# Shaping a minibinder against a maltose acetyltransferase domain-containing protein

Our target was a maltose acetyltransferase domain-containing protein from *Lactobacillus intestinalis*, or possibly one domain of it: MDSDLEKMLAGQPHNPASPVLSQMSQLAHRLCRDYSLHTETDKVERDAILDKLFPDHKDGIHVQGPVNVDYGKFTHIGKEFFANFNFTVLDGASVTIGDNVCVGLM

We began with this 75-residue minibinder: RRYSVTFEEDPDGSLTATATIRDDDRVRRASPTSPPGAPRRRGRAEITVGDLSFTAEDSVQASLALQAAARLFRQ

Predicted complex (target, then binder):
Amino acid sequence: MDSDLEKMLAGQPHNPASPVLSQMSQLAHRLCRDYSLHTETDKVERDAILDKLFPDHKDGIHVQGPVNVDYGKFTHIGKEFFANFNFTVLDGASVTIGDNVCVGLM
Amino acid sequence: RRYSVTFEEDPDGSLTATATIRDDDRVRRASPTSPPGAPRRRGRAEITVGDLSFTAEDSVQASLALQAAARLFRQ
């Protein structure tokens, strides 16, 4: 396992520009962009993107989009999560969201 | 380390969340504010960011608390 990834997962100082962390971030940002290119009628495509972006999510997720994350993989999402427009989560520290949570300022 | 998250409603209807972390001699603080009239969907939210756990009572509180925590853990 990459040393900076291990440090980040342990909550220690780390280099976010390391090759491994940079590649993870670039993938996450690409997935976020792809998500914004689909409308709500593209449910199959949008759900597939959410599965890749937030691999640790439970059933019932809804994300209006756009969505912005650092990694996505370190955000853990409970059941029936609803995010309105412009959901942003900077998961350089692990983020755990419980069940039935709604977020949104719009 | 010690932390708190508080919420204040401003006279114009906007909400401000203030998150504070106190580490030894350091104090870090972030105070994001919602737009006035942001739609508030009631519902208890339990969220953890790193070692910070907080409970929000509606969607605006949850959103601001996430923003505040992100600012505090951003290096």
């Amino acid at each position: 396992m990459d040393s900076d990834l291990e440090k980040m997962l342990a909550g220690q100082p780390h280099n976010p520009a390391s090759p491994v962390l940079s590649q993870m971030s670039q993938l996450a940002h690409r997935l976020c962009r792809d998500y914004s290119l689909h409308t709500e009628t593209d449910k199959v495509e949008r759900d597939a993107i959410l599965d890749k972006l937030f691999p640790d999510h439970k059933d019932g997720i809804h994300v209006q989009g756009p969505v912005n994350v650092d990694y996505g993989k370190f955000t853990h999402i409970g059941k029936e999560f609803f995010a309105n427009f412009n959901f942003t989560v900077l998961d350089g520290a692990s983020v755990t969201i419980g069940d039935n949570v709604c977020v949104g300022l719009m | 380390r010690r932390y708190s998250v508080t919420f204040e409603e401003d006279p114009d209807g906007s909400l401000t969340a203030t998150a504070t972390i106190r580490d030894d001699d350091r104090v870090r603080r972030a105070s994001p504010t919602s737009p006035p009239g942001a739609p508030r969907r009631r519902g208890r939210a339990e969220i953890t960011v790193g070692d910070l756990s907080f409970t929000a009572e509606d969607s605006v509180q949850a959103s601001l608390a996430l923003q505040a925590a992100a600012r505090l853990f951003r290096q």

The site lay along the strands and loops at the target's C-terminal end. The binder's fourth strand and the adjoining loop ran beside target S94 to G98, joined by backbone hydrogen bonds. Its helix rested against target L90, A93 and C102 to L105, and another loop reached target M106.

All structures and binding effects here were predicted by computation, not measured. In each round, a script made two substitutions in the current lead, the best design so far.

## The fourth strand and the helix beside it

Round 1 made A45L and T48S in the binder's fourth strand. A45 had rested on target V101, while T48 had shared a backbone hydrogen bond with target T96. Predicted binding to the target under this pair was severely impaired. The variant could not be placed reliably, so there were no contacts to explain why, and the starting design stayed.

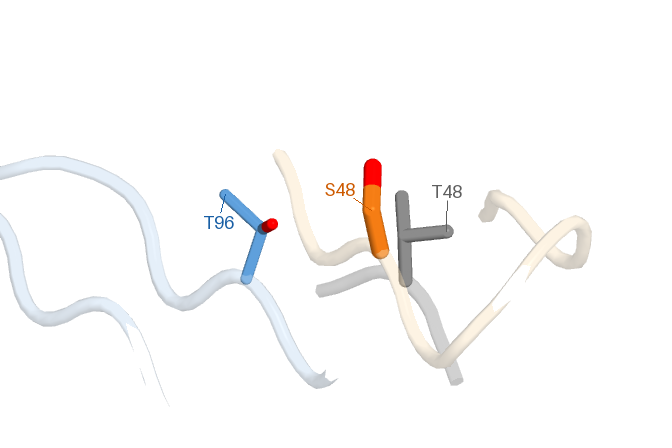
T48S is shown beside target T96, with the old side chain gray, the new one orange and the target blue. In every panel, a dashed line is a polar contact in that particular model; the text follows the consensus of the predictions, so the two can differ.

Round 2 paired T48S with S63L in the helix, where the serine had hydrogen-bonded to the backbone of target G104 and touched L105. Under these substitutions, the computed affinity hardly moved, and neither was kept. S48 preserved the backbone bond, while L63 traded the serine's contacts for packing against target V103 and G104. Elsewhere, gains at target M106 and I97 may have offset losses at L105. Since T48S was tolerated here, A45L became the likelier culprit in round 1.

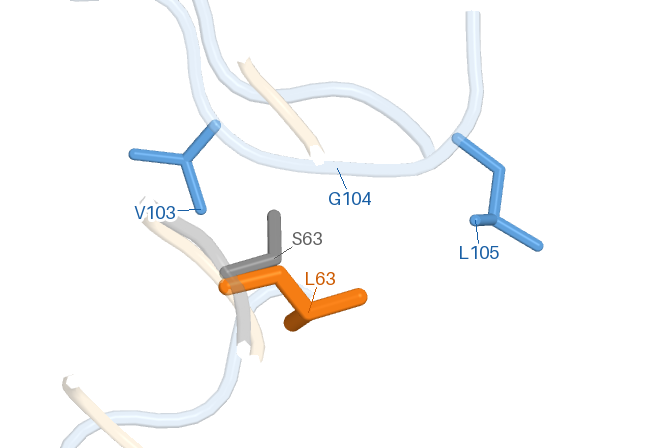
S63L is shown with target V103, G104 and L105.

Round 3 combined E46K with L66V. Binder E46 had bonded, backbone to backbone, with target G98, and L66 in the helix had grazed target F87, V95 and V103. By the model's reckoning, this variant was a far weaker binder than the current lead. No dependable complex emerged, so either the reversed charge or the shorter side chain could have been responsible.

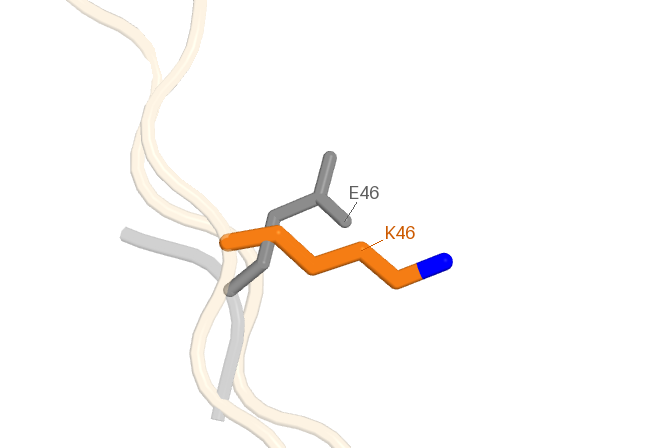
E46K is shown, with no target residue near enough to draw.

Round 4 put S63H and L66W into the helix, replacing the serine bonded to target G104 and the leucine near target F87. Modelled binding was badly impaired, and the binder's placement became uncertain. Two rings may have been too bulky for this face of the helix.

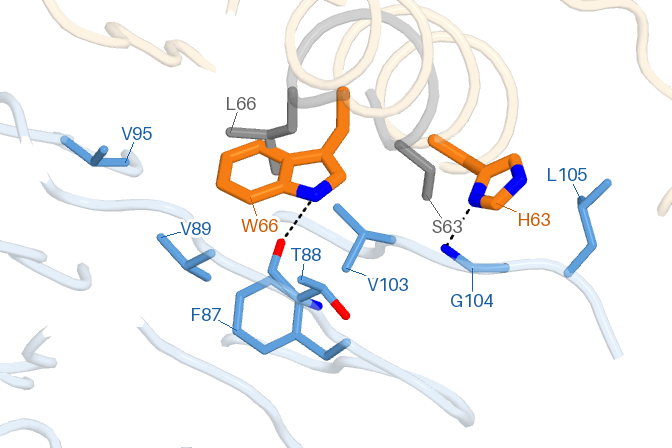
L66W and S63H are shown with target F87, T88, V89, V95 and V103 to L105.

Round 5 made R44K and E46R. Binder R44, in the loop before the strand, had brushed target D99 and N100, near the bond from E46 to target G98. Under this pair, the expected affinity moved sharply downward, with no trustworthy arrangement to inspect. Because R44K conserved its charge, the reversal at 46 seemed the likelier cause.

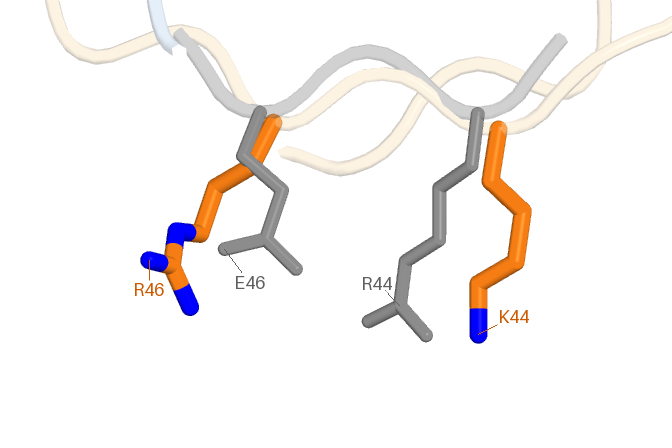
E46R and R44K are shown, with no target residue within drawing range.

Round 6 brought E46D, shortening the partner of target G98, and L64R, replacing a helix leucine that had skimmed target L105. The model judged this variant a much weaker binder than the current lead and could not settle its position. Keeping a negative charge at 46 did not protect the design, although the new arginine might have done the damage.

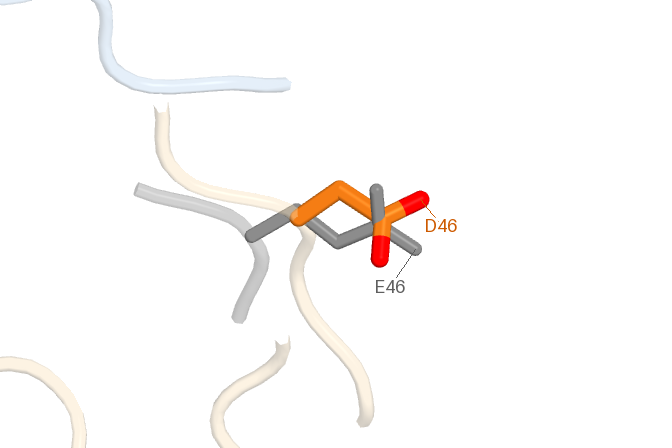
E46D is shown without target residues, none being close enough.

## The helix face and the neighbouring loop

Round 7, still on the starting design, made S31T and S63T. Binder S31, in the third strand, had no lasting target contact, whereas S63 had engaged target G104 and L105. Predicted binding was improved, and this became the current lead. T31 remained out of steady contact, and T63 kept both the hydrogen bond and the packing. Threonine retains the hydroxyl and adds a methyl, which may have fitted more snugly, but the unchanged contacts could not tell us which substitution helped.

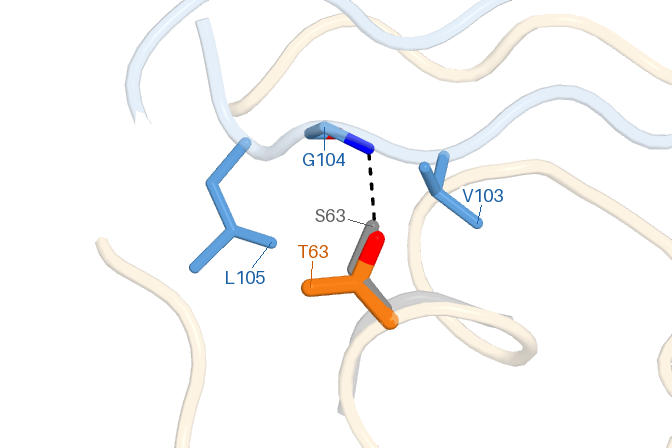
S63T is shown against target V103, G104 and L105.

Round 8 tried E46N and T63E, at the residues hydrogen-bonded to target G98 and G104 respectively. Under these substitutions, the computed affinity fell steeply. N46 kept its backbone bond. E63 lay against target V103 and G104 but lost the threonine's hydrogen bond and its contact with L105. New contacts from binder S59 and L66 did not compensate. A carboxylate beside hydrophobic residues may have been costly, as may the loss of E46.

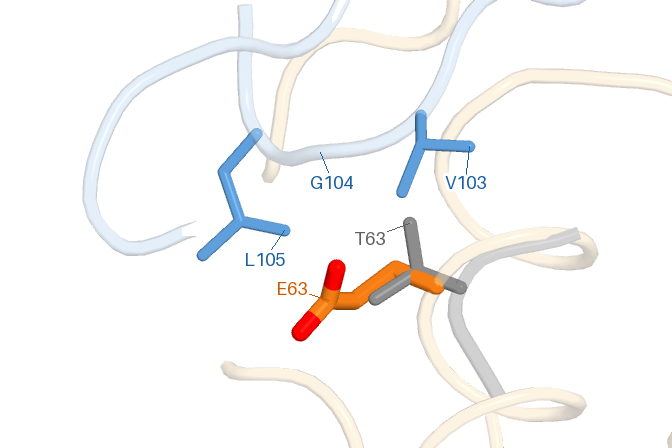
T63E is shown alongside target V103, G104 and L105.

Round 9 made P32Q and A70T. Binder P32, in the third strand, had no persistent partner, and A70 in the helix had leaned on target L90. By the model's reckoning, this was a stronger binder than the current lead, and both substitutions were carried forward. Q32 found no steady partner either, and T70 stayed on L90. Target L105 gained a contact from binder L64 and lost one from P35. Threonine might have filled the space beside L90 better, or removing proline might have eased the strand.

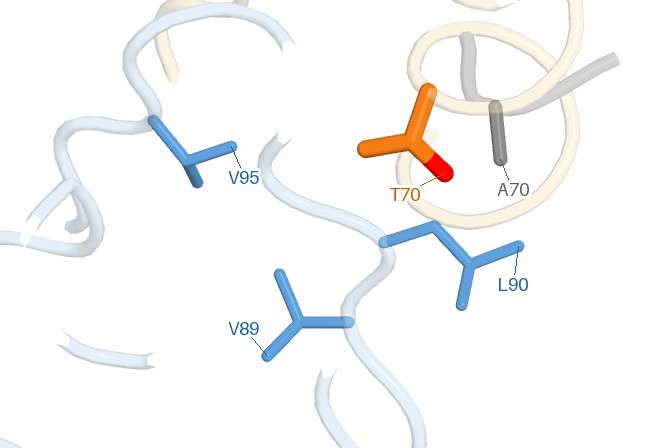
A70T is shown with target V89, L90 and V95.

Round 10 introduced A38Q in the loop and Q67T in the helix, where the old residues had lightly touched target L105 and T88 respectively. Binding was predicted to be roughly preserved, and the current lead stayed. Q38 pressed against L105 and hydrogen-bonded to the backbone of target M106, while binder T63 added packing against target G104. However, T67 had no stable contact, and binder L64 left L105. An extra hydrogen bond need not bring a net gain, perhaps because it displaces one to water.

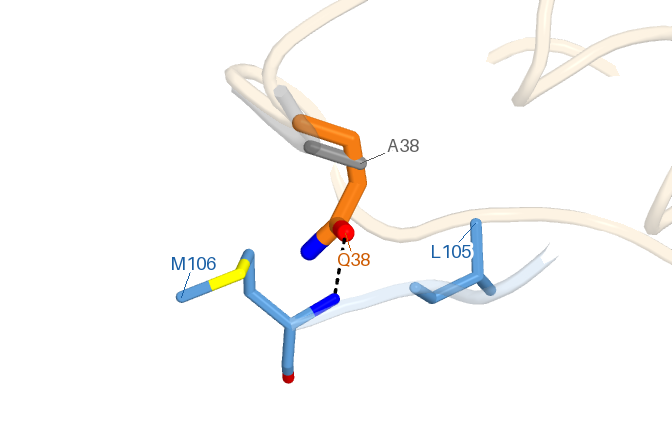
A38Q is shown next to target L105 and M106.

## The strand's ends and the helix tip

Round 11 made A45Y and F73Y. Binder A45 had contacted target V101, and F73, near the helix tip, had sat on target A93. Under this pair, the predicted affinity moved upward, giving a new current lead. Y45 spread across target N100, V101 and C102, while Y73 stayed on A93. The wider coverage suggested that a flat ring with a polar tip suited this partly polar patch, though neither substitution was tested alone.

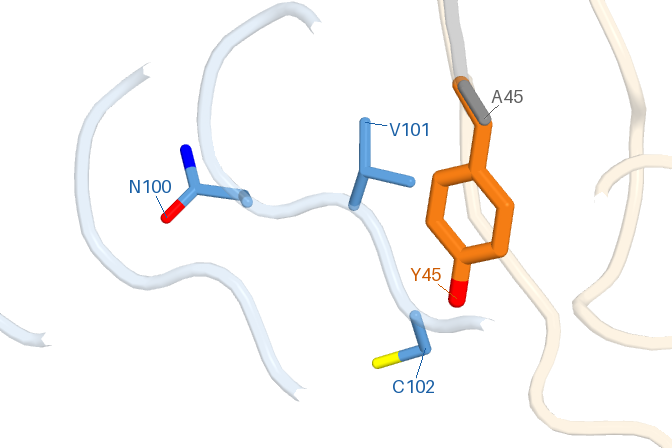
A45Y is shown with target N100, V101 and C102.

Round 12 applied Y45D and E46A, replacing that ring over target N100 to C102 and the partner of target G98. The model rated the variant a far weaker binder than the current lead. D45 touched only V101, while A46 kept the backbone bond. Reduced coverage and a charge beside valine were plausible costs, inseparable from any effect of losing E46.

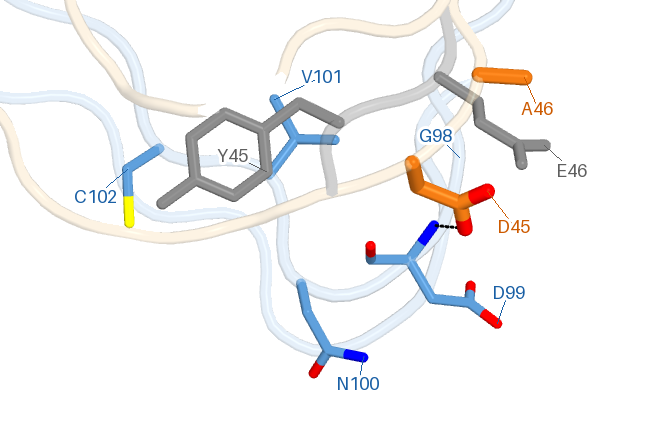
Y45D and E46A are shown along target G98 to C102.

Round 13 made S34P and G50S. Binder S34, in the third strand, had just reached target L105, and G50, in the loop after the fourth, had made a backbone hydrogen bond with target S94. Computed binding was greatly impaired. S50 kept that bond and P34 lost only a marginal contact, so the contacts explained little. Backbone strain was possible, since proline disrupts strands and glycine adopts angles that are difficult for serine.

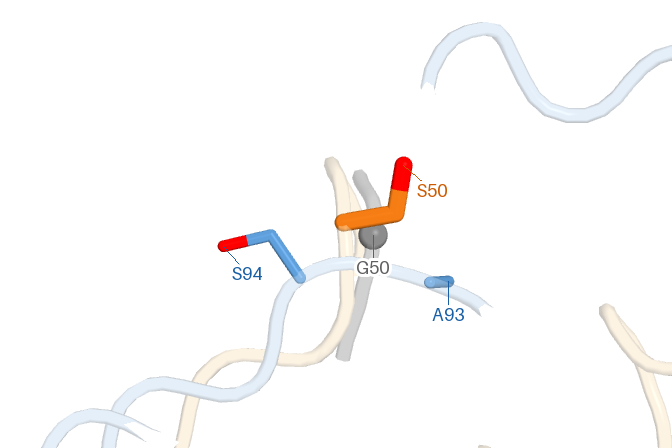
G50S is shown beside target A93 and S94.

Round 14 tried Y73F and R74P at the helix tip. Binder Y73 had touched target A93, while R74 had formed a salt bridge with target D70 and leaned on L90. Under this pair, the modelled affinity stayed about level, and neither substitution was adopted. F73 held on to A93, and P74 met target G11 and Q12 instead. Neither the hydroxyl nor the salt bridge appeared essential, though the new contacts may have compensated.

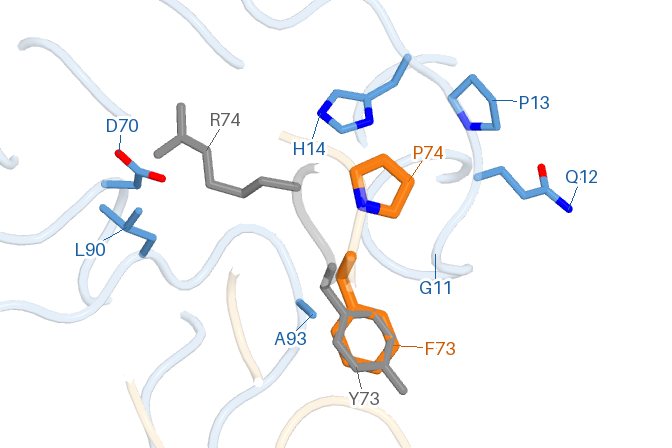
R74P and Y73F are shown with target G11 to H14, D70, L90 and A93.

## The surfaces facing target V101 and L90

Round 15 combined I47P in the strand with A62F in the helix. I47 had grazed target T96, I97 and V101, and A62 had grazed target C102 and V103. By the model's reckoning, this variant bound far more weakly than the current lead, and it had no reliable placement. Proline, lacking an amide hydrogen, may have disturbed the sheet, while phenylalanine may have crowded the interface.

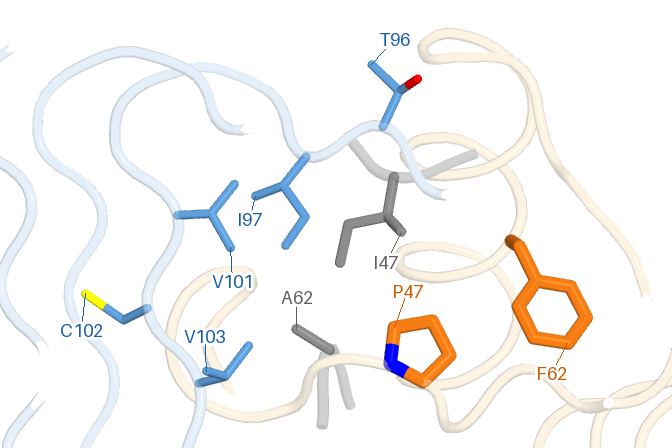
I47P and A62F are laid onto the earlier design's pose, beside target T96, I97 and V101 to V103.

Round 16 made A62V and T70V, at the helix alanine near target C102 and V103 and the threonine on target L90. Expected binding was heavily impaired. V62 met target V101, and V70 kept L90. Binder I47 and T63 gained contacts, but A38, P39 and V60 lost theirs with target L105 or M106. Added bulk at 62 may have shifted the binder, although the missing hydroxyl at 70 could also have mattered.

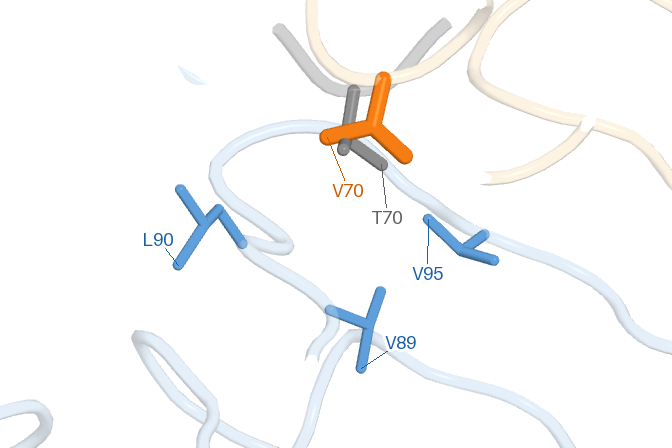
T70V is shown near target V89, L90 and V95.

Round 17 paired Y45F with A62K. The tyrosine had covered target N100 to C102, and the alanine had lain just within reach of target C102 and V103. Under these substitutions, the predicted affinity moved far downward, and no convincing complex formed. A long, charged side chain at 62 seemed the likelier problem, but a role for the tyrosine hydroxyl could not be excluded.

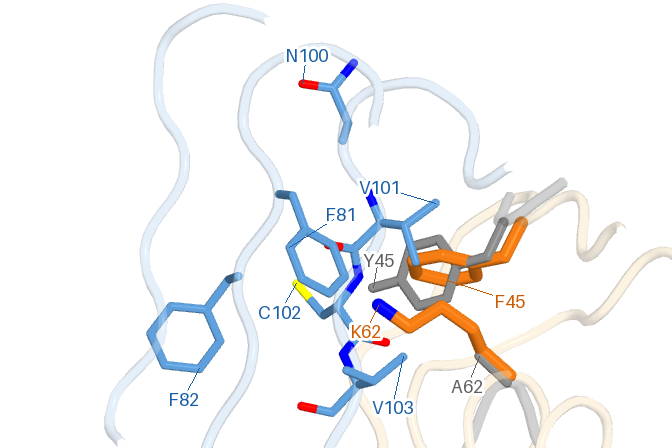
Y45F and A62K are laid onto the earlier design's pose, with target F81, F82 and N100 to V103.

Round 18 made Q67L and T70Y in the helix. Binder Q67 by then had no consistent target contact, and T70 had rested on target L90. The model scored this variant as a much weaker binder than the current lead and left its position unresolved. Tyrosine may have been too large beside L90, though there were no contacts to confirm it.

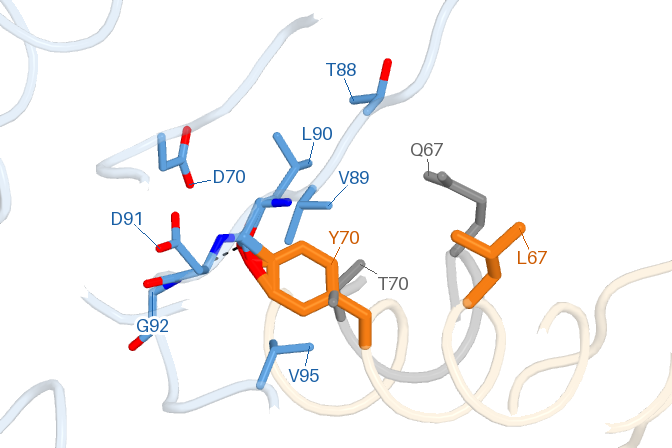
T70Y and Q67L are shown with target D70, T88 to G92 and V95.

## The whole interface

The best design came from round 11. It carried S31T, P32Q, A45Y, S63T, A70T and F73Y, and was predicted to bind far better than the start: RRYSVTFEEDPDGSLTATATIRDDDRVRRATQTSPPGAPRRRGRYEITVGDLSFTAEDSVQATLALQAATRLYRQ

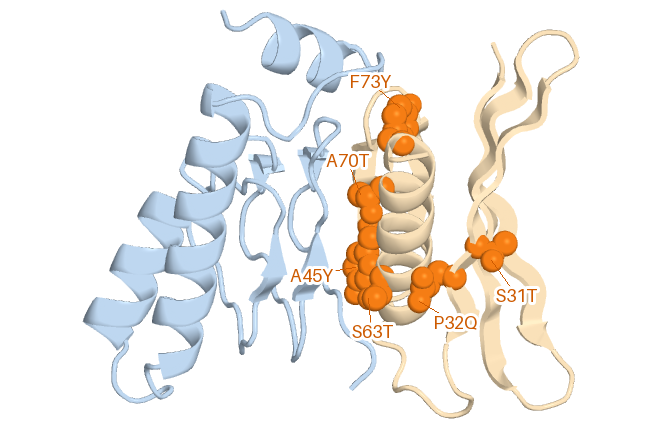
The final complex is shown with the target pale blue, the binder pale orange and the side chains that differ from the start as orange spheres.

So what did this target want? With substitutions always paired, each preference remained an inference. The predictions favored backbone pairing from binder E46, T48 and G50 to target G98, T96 and S94, supported by hydrophobic V49 on target V95 and a tyrosine at 45 across target N100 to C102.

On the binder's helix, they favored compact, hydroxyl-bearing threonines at 63 and 70, facing target G104 and L90 respectively, with either phenylalanine or tyrosine at 73 on target A93. Binder A38, P39, R41, S59 and V60 completed the packing around target C102, L105 and M106, while the salt bridge from R74 looked replaceable.

The predictions went against every variant that replaced binder E46, even when its backbone bond survived, and every one that enlarged A62. More tentatively, they favored keeping G50 and L66, and avoiding prolines in the strands, leucine or aspartate at 45, histidine or glutamate at 63, and a large ring at 70.